The target is a Lar family restriction alleviation protein from Pseudomonas.

Target sequence: MECHVCNQAAEEGDSVGDYVAVDCTDCGRYRISGTVIGQLERGRWLDTAASQQWLEEQRRDGVESPLITTSNVVWDGVWVQG

Starting binder sequence: SEEREMLLRIISRLLTIMISIRRRMKSPGVSGREARILRRILERLMRINLEVERILRAVERAEQQ

Modelled complex:
């Protein structure tokens, strides 16, 4: 599959509820909501560098597989207008 | 489904507003009072967005039966 953050090749892990697990060599492991994927399909973009920084910060705080939702990354400027 | 698409559109509009508020909070010259008001509004919108997402997930589950 294609990573939702950096568009490089990535592996899709198990889905849990409405979330999809992704294992990307460049971005690491994360989970992403179907809602975010729906917004990407509508032409929005996640800024790659801001997203990677957010993921790293979450892991530094002890979250092994950070969950990207539509609102939880707003403060970090992750969303780019499509 | 029409319900799913409508909810995704509502979430998209909420997201646009939240991005705007965040940008204004970061702008040069914004006062401490204005920033506190904008923060409160943004936090409330984030809670509303969470509820809309919960409704969307329920709709998606019903459609998969």
């Amino acid at each position: 599959m294609e990573c939702h953050v950096c568009n490089q090749a990535a592996e899709e892990g198990d889905s849990v509820g409405d979330y999809v697990a992704v294992d990307c060599t460049d971005c690491g492991r994360y989970r992403i909501s179907g809602t975010v994927i729906g917004q990407l399909e509508r032409g929005r973009w996640l800024d790659t560098a801001a997203s990677q920084q957010w993921l790293e910060e979450q892991r530094r705080d002890g979250v092994e597989s950070p969950l990207i939702t539509t609102s939880n990354v707003v403060w970090d400027g992750v969303w780019v207008q499509g | 489904s029409e319900e799913r698409e409508m909810l995704l559109r509502i979430i998209s509009r909420l997201l646009t507003i939240m991005i705007s508020i965040r940008r204004r909070m970061k702008s040069p010259g914004v006062s401490g009072r204005e920033a506190r008001i904008l923060r409160r509004i943004l936090e409330r919108l984030m809670r509303i967005n969470l509820e809309v997402e919960r409704i969307l997930r329920a709709v998606e589950r019903a459609e998969q039966q």

All structures and binding outcomes here are computed predictions, not measurements.

## Round 1: S12Y, M25A, N49T

Together, S12Y, M25A and N49T have essentially no effect on predicted binding. On binder helix 1, Y12 lies against target R42 and R44, keeping the backbone hydrogen bond to R44 but losing serine's additional one. A25 is too short to reach target W75, and T49 on helix 2 gives up a hydrogen bond to target T70. The new packing may offset these losses. The starting design remains the baseline.

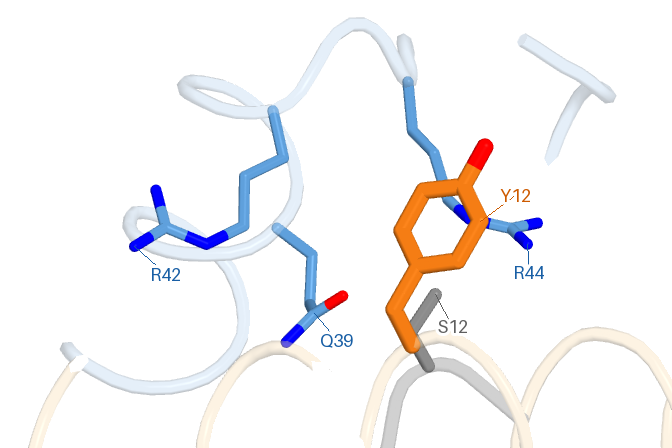
S12Y beside target Q39, R42 and R44, with the old side chain gray, the new one orange and target residues blue. Only one of the repeated predictions is pictured each time, with dashes for its possible hydrogen bonds; some don't hold up in repeat predictions, and the text doesn't count them.

## Round 2: L56H

Following L56H, modelled binding is about the same. On helix 2, leucine only grazes target T35, while histidine rests against it and forms a hydrogen bond. Elsewhere, the binder gains a salt bridge to target E41 but loses some packing on V74 and W75, so the changes may cancel out. The mutation is not kept.

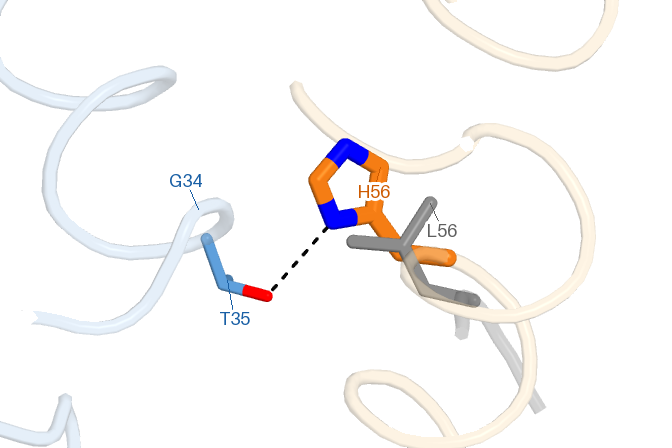
L56H beside target G34 and T35.

## Round 3: L8Y, T16D, R33E

The predicted outcome of L8Y, T16D and R33E is a large gain of affinity. On helix 1, Y8 keeps the backbone hydrogen bond to target Q39 and spreads its ring over T35, G38 and R42 of the target helix, where glycine leaves room for a bulky neighbour. Binder D16 turns a hydrogen bond with target R44 into a salt bridge. Position 33 on helix 2 makes no lasting contact before or after.

The tyrosine packing is a plausible source of the gain, but this round cannot separate the mutations. All three enter the baseline.

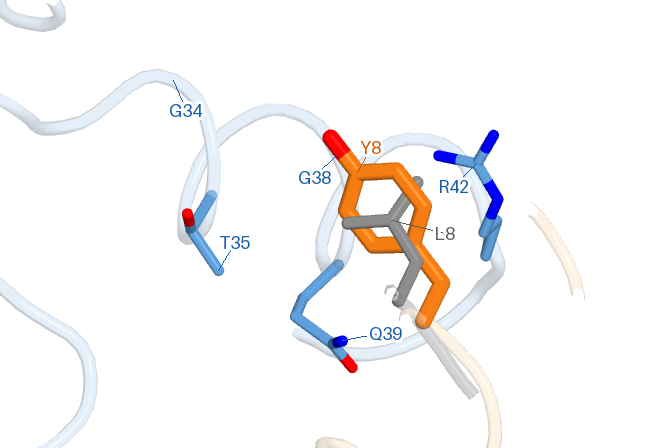
L8Y with target T35, G38, Q39 and R42.

## Round 4: Y8F

The computed read on Y8F is a probable large loss in affinity. Phenylalanine covers the same stretch of target helix, but packs against target Q39 without the backbone hydrogen bond. Only the hydroxyl is removed, which suggests that it matters, perhaps by suiting the polar surroundings or positioning the ring. The contacts do not explain the size of the loss. The baseline keeps Y8.

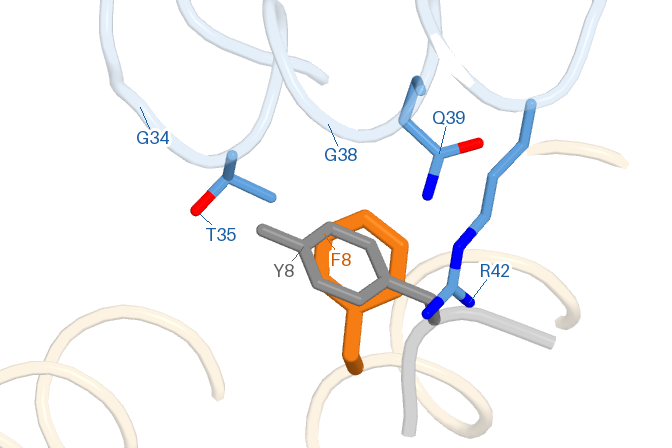
Y8F with target T35, G38, Q39 and R42.

## Round 5: Y8N, E53H, R57G

With Y8N, E53H and R57G, predicted engagement with the target fades sharply. The variant cannot be placed reliably, so its contacts are unknown. It lacks the Y8 ring and two helix 2 side chains: the glutamate that hydrogen bonds to target T70 and the arginine that lies against target D18. Any of these could account for the drop, and the baseline stands.

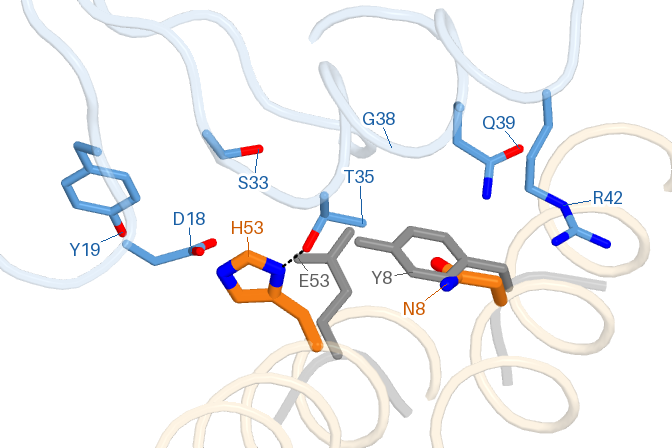
Y8N and E53H with target residues including D18, T35, G38, Q39 and R42.

## Round 6: Y8G, S12A

Y8G and S12A weaken predicted binding. Binder G8 retains the backbone hydrogen bond to target Q39 but has no side chain to cover T35, G38 and R42. Binder A12 loses serine's hydrogen bonds to target R44 and only brushes the surface. Lost packing and lost polar contacts may both contribute, and neither mutation is kept.

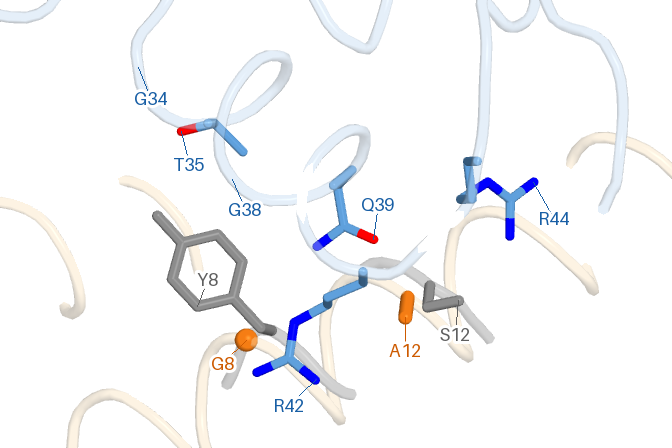
Y8G and S12A with target T35, G38, Q39, R42 and R44.

## Round 7: D16N, E43D, L56P

Following D16N, E43D and L56P, computed binding is greatly reduced, and no dependable bound structure emerges. D16N removes the charge that pairs with target R44. Binder E43 and L56 only skim target W75 and T35, respectively, but a proline within helix 2 could distort the segment carrying E53 and R57. The cause is not isolated, and the baseline is unchanged.

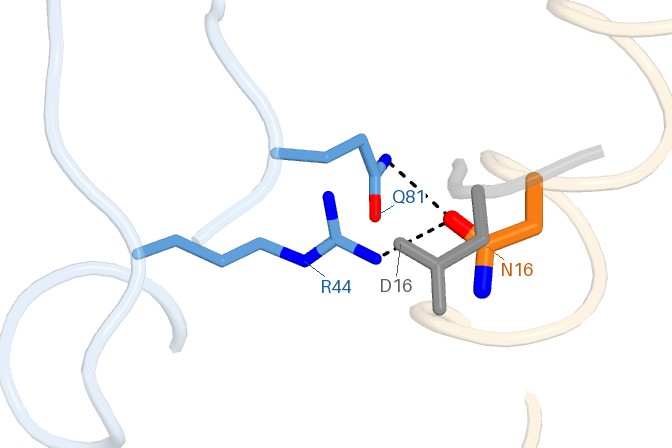
D16N near target R44 and Q81.

## Round 8: E5N, E43D, R57L

For E5N, E43D and R57L, the prediction is a large loss of affinity. The binder's placement becomes uncertain, leaving only the old contacts to interpret. On helix 1, E5 forms a salt bridge with target R42, while on helix 2, R57 lies against target D18 and E43 makes slight contact with target W75. Removing two complementary charges is a plausible cause. None of the mutations carries forward.

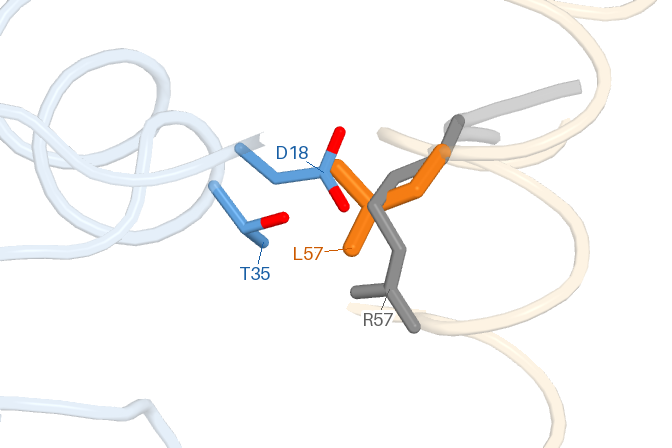
R57L near target D18 and T35.

## Round 9: R22P

The modelling points to a probable gain in affinity for R22P. Late in helix 1, arginine hydrogen bonds to the backbone of target V74 and W75 and lies against W75 and G77. Proline keeps only the W75 packing, and some packing elsewhere also disappears, so the contacts do not explain the gain. Proline usually disrupts helices, but here its compact ring or a local bend may suit the target loop. P22 joins the baseline.

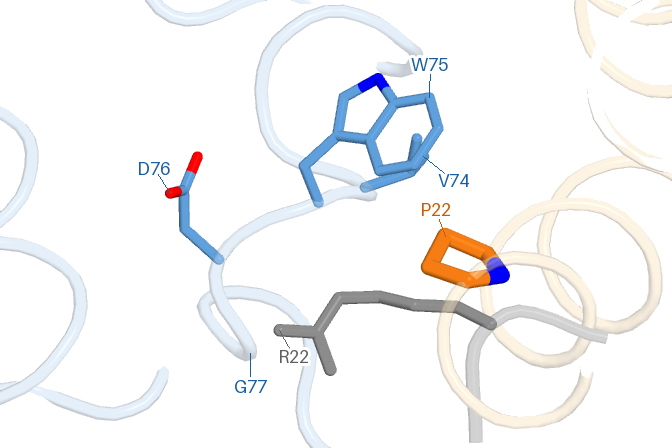
R22P beside target V74, W75, D76 and G77.

## Round 10: Y8Q, P22F

The Y8Q, P22F variant's engagement is expected to fall steeply. Binder Q8 adds a hydrogen bond to target Q39 and still meets G38 and R42, but no longer covers T35. Binder F22 rests on target W75 as proline does, while binder M25 loses its contact there. The result fits a preference for tyrosine at position 8, although the bulkier F22 may also be responsible. Both mutations are dropped.

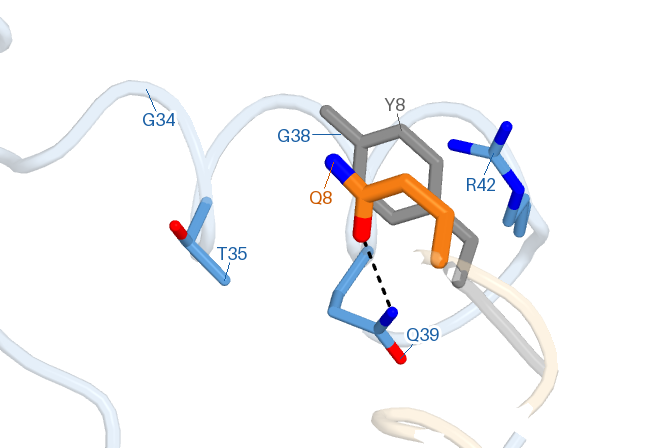
Y8Q with target T35, G38, Q39 and R42.

## Round 11: D16T, L56I

D16T and L56I improve predicted binding. Position 16 returns to threonine, trading the salt bridge with target R44 for a hydrogen bond. Binder I56 settles against target T35, which leucine hardly reaches, while binder Y8 and I11 shift their packing from target T35 to Q39, and Y8 loses its backbone hydrogen bond.

Isoleucine's branch near the backbone may fit T35 better, though neither mutation is tested alone. Both enter the baseline, which shows that a good predicted interface does not require the R44 salt bridge.

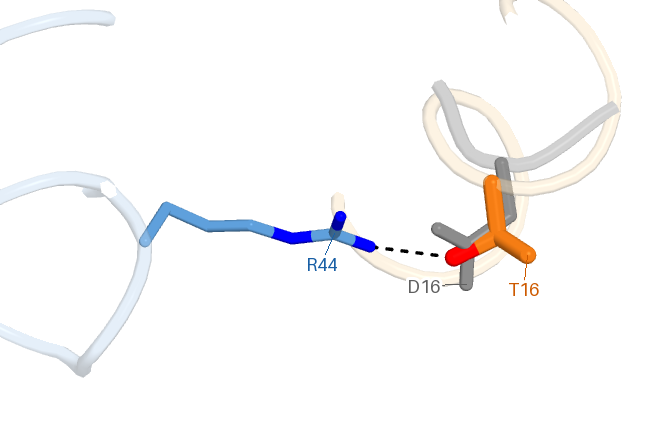
D16T beside target R44.

## Round 12: T16D, P22R

After T16D and P22R, modelled binding is much reduced. Binder D16 regains the salt bridge to target R44. Binder R22 contacts target V74 and hydrogen bonds to its backbone, but lacks proline's packing on W75. Binder E53 also loses its hydrogen bond to target T35, while gaining one to the T70 backbone. The added polar contacts apparently do not make up for what is lost, and the baseline keeps T16 and P22.

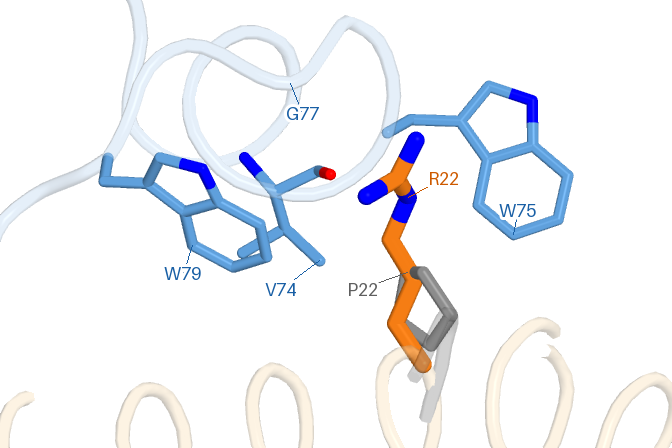
P22R with target V74, W75, G77 and W79.

## Round 13: T16S, M46F

The computed outcome of T16S and M46F is a large loss of affinity. Binder S16 still hydrogen bonds to target R44, and F46 on helix 2 meets target S71 as methionine does, so the direct contacts explain little. However, binder P22 loses contact with target V74, and binder M25 with target W75. A rigid ring in place of flexible methionine may push the binder off this loop, though T16S could contribute. Neither is kept.

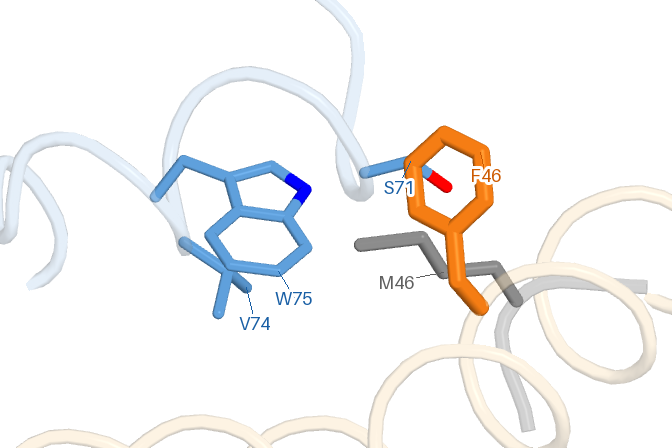
M46F with target S71, V74 and W75.

## Round 14: M25V

The computed read on M25V is a probable gain in affinity. Near the end of helix 1, both side chains rest on target W75, but with valine the neighbouring binder K26 reaches it too. The shorter side chain may let the helix end sit closer while preserving a nonpolar contact. V25 joins the baseline.

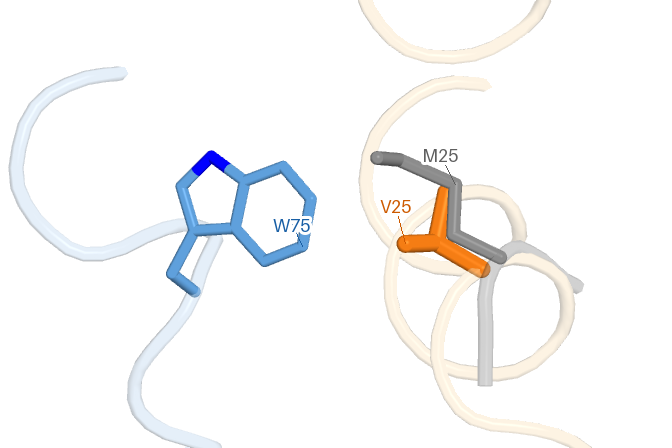
M25V beside target W75.

## Round 15: E5R, E53K, R57H

With E5R, E53K and R57H, predicted engagement fades sharply, and the bound arrangement is uncertain. E5R reverses the charge that pairs with target R42. E53K replaces the acceptor that hydrogen bonds to target T35 and T70, and R57H puts a shorter, mostly neutral side chain in place of the salt bridge partner of target D18. Each is a plausible liability, and the baseline stands.

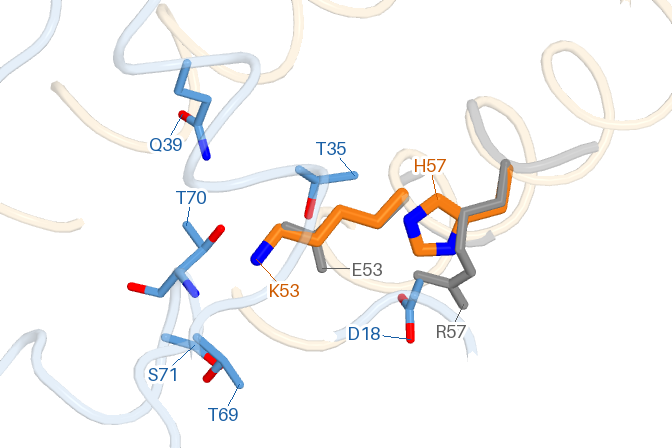
E53K and R57H, with the variant overlaid on the earlier design's pose, near target D18, T35 and T70.

## Round 16: E53L

E53L greatly weakens predicted binding and leaves no reliable placement on the target. In the baseline, this helix 2 glutamate hydrogen bonds to both target T35 and T70, linking a helix and a loop. Leucine's side chain can make neither bond, which suggests that this polar link is an important anchor. E53 stays.

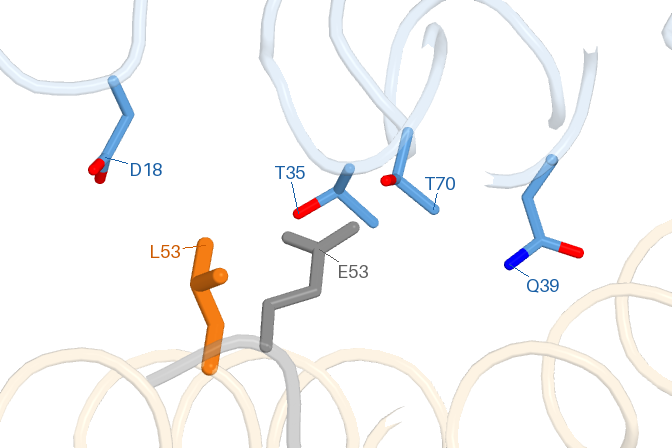
E53L with target D18, T35, Q39 and T70.

## Round 17: P22R

Following P22R alone, computed binding is strongly reduced. Arginine hydrogen bonds to the backbone of target V74 and W75, and its packing covers W75 and D76 where proline's covers V74 and W75. Meanwhile, binder V25 and K26 lose target W75, and binder I19 loses target Q81. The long side chain may hold its neighbours away from the loop. This agrees with round 9, and P22 stays.

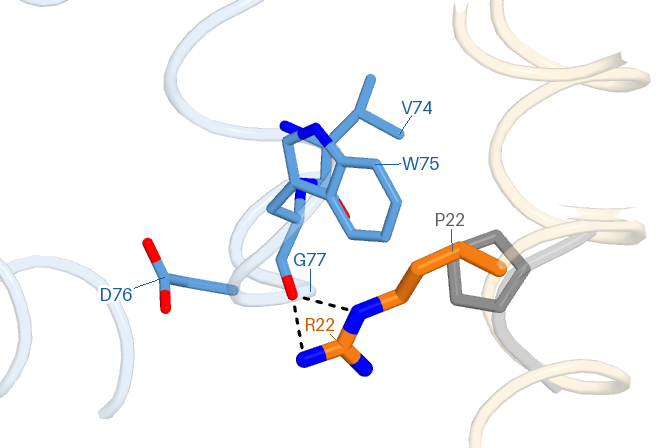
P22R beside target V74, W75, D76 and G77.

## What the predictions favor

The best design is the round 14 baseline, predicted to bind far better than the start. It carries L8Y, R22P, M25V, R33E and L56I, with position 16 back at threonine.

Final binder sequence: SEEREMLYRIISRLLTIMISIPRRVKSPGVSGEEARILRRILERLMRINLEVERIIRAVERAEQQ

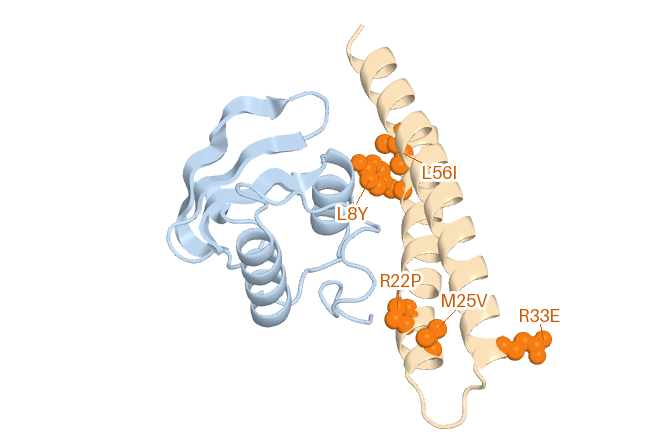
The final complex, with the target pale blue, the binder pale orange and side chains that differ from the start as orange spheres.

The clearest predicted preferences come from single mutations. Binder position 8 favors tyrosine, hydroxyl included, over target G38, Q39 and R42. Position 53 favors glutamate bridging target T35 and T70. Against the target's V74 and W75 loop, compact nonpolar residues do best: proline at 22 and valine at 25.

Combined mutations give less certain support to binder E5 and R57 as charge partners for target R42 and D18. The same holds for small hydroxyl side chains, S12 and T16, at target R44, flexible M46 at target S71, and branched I56 at target T35.

The predictions argue against replacing Y8, putting leucine at 53 or arginine at 22 and, more tentatively, against removing the paired charges or placing an aromatic ring at 46 or proline at 56. They also disfavor adding hydrogen bonds at the expense of close packing around target W75.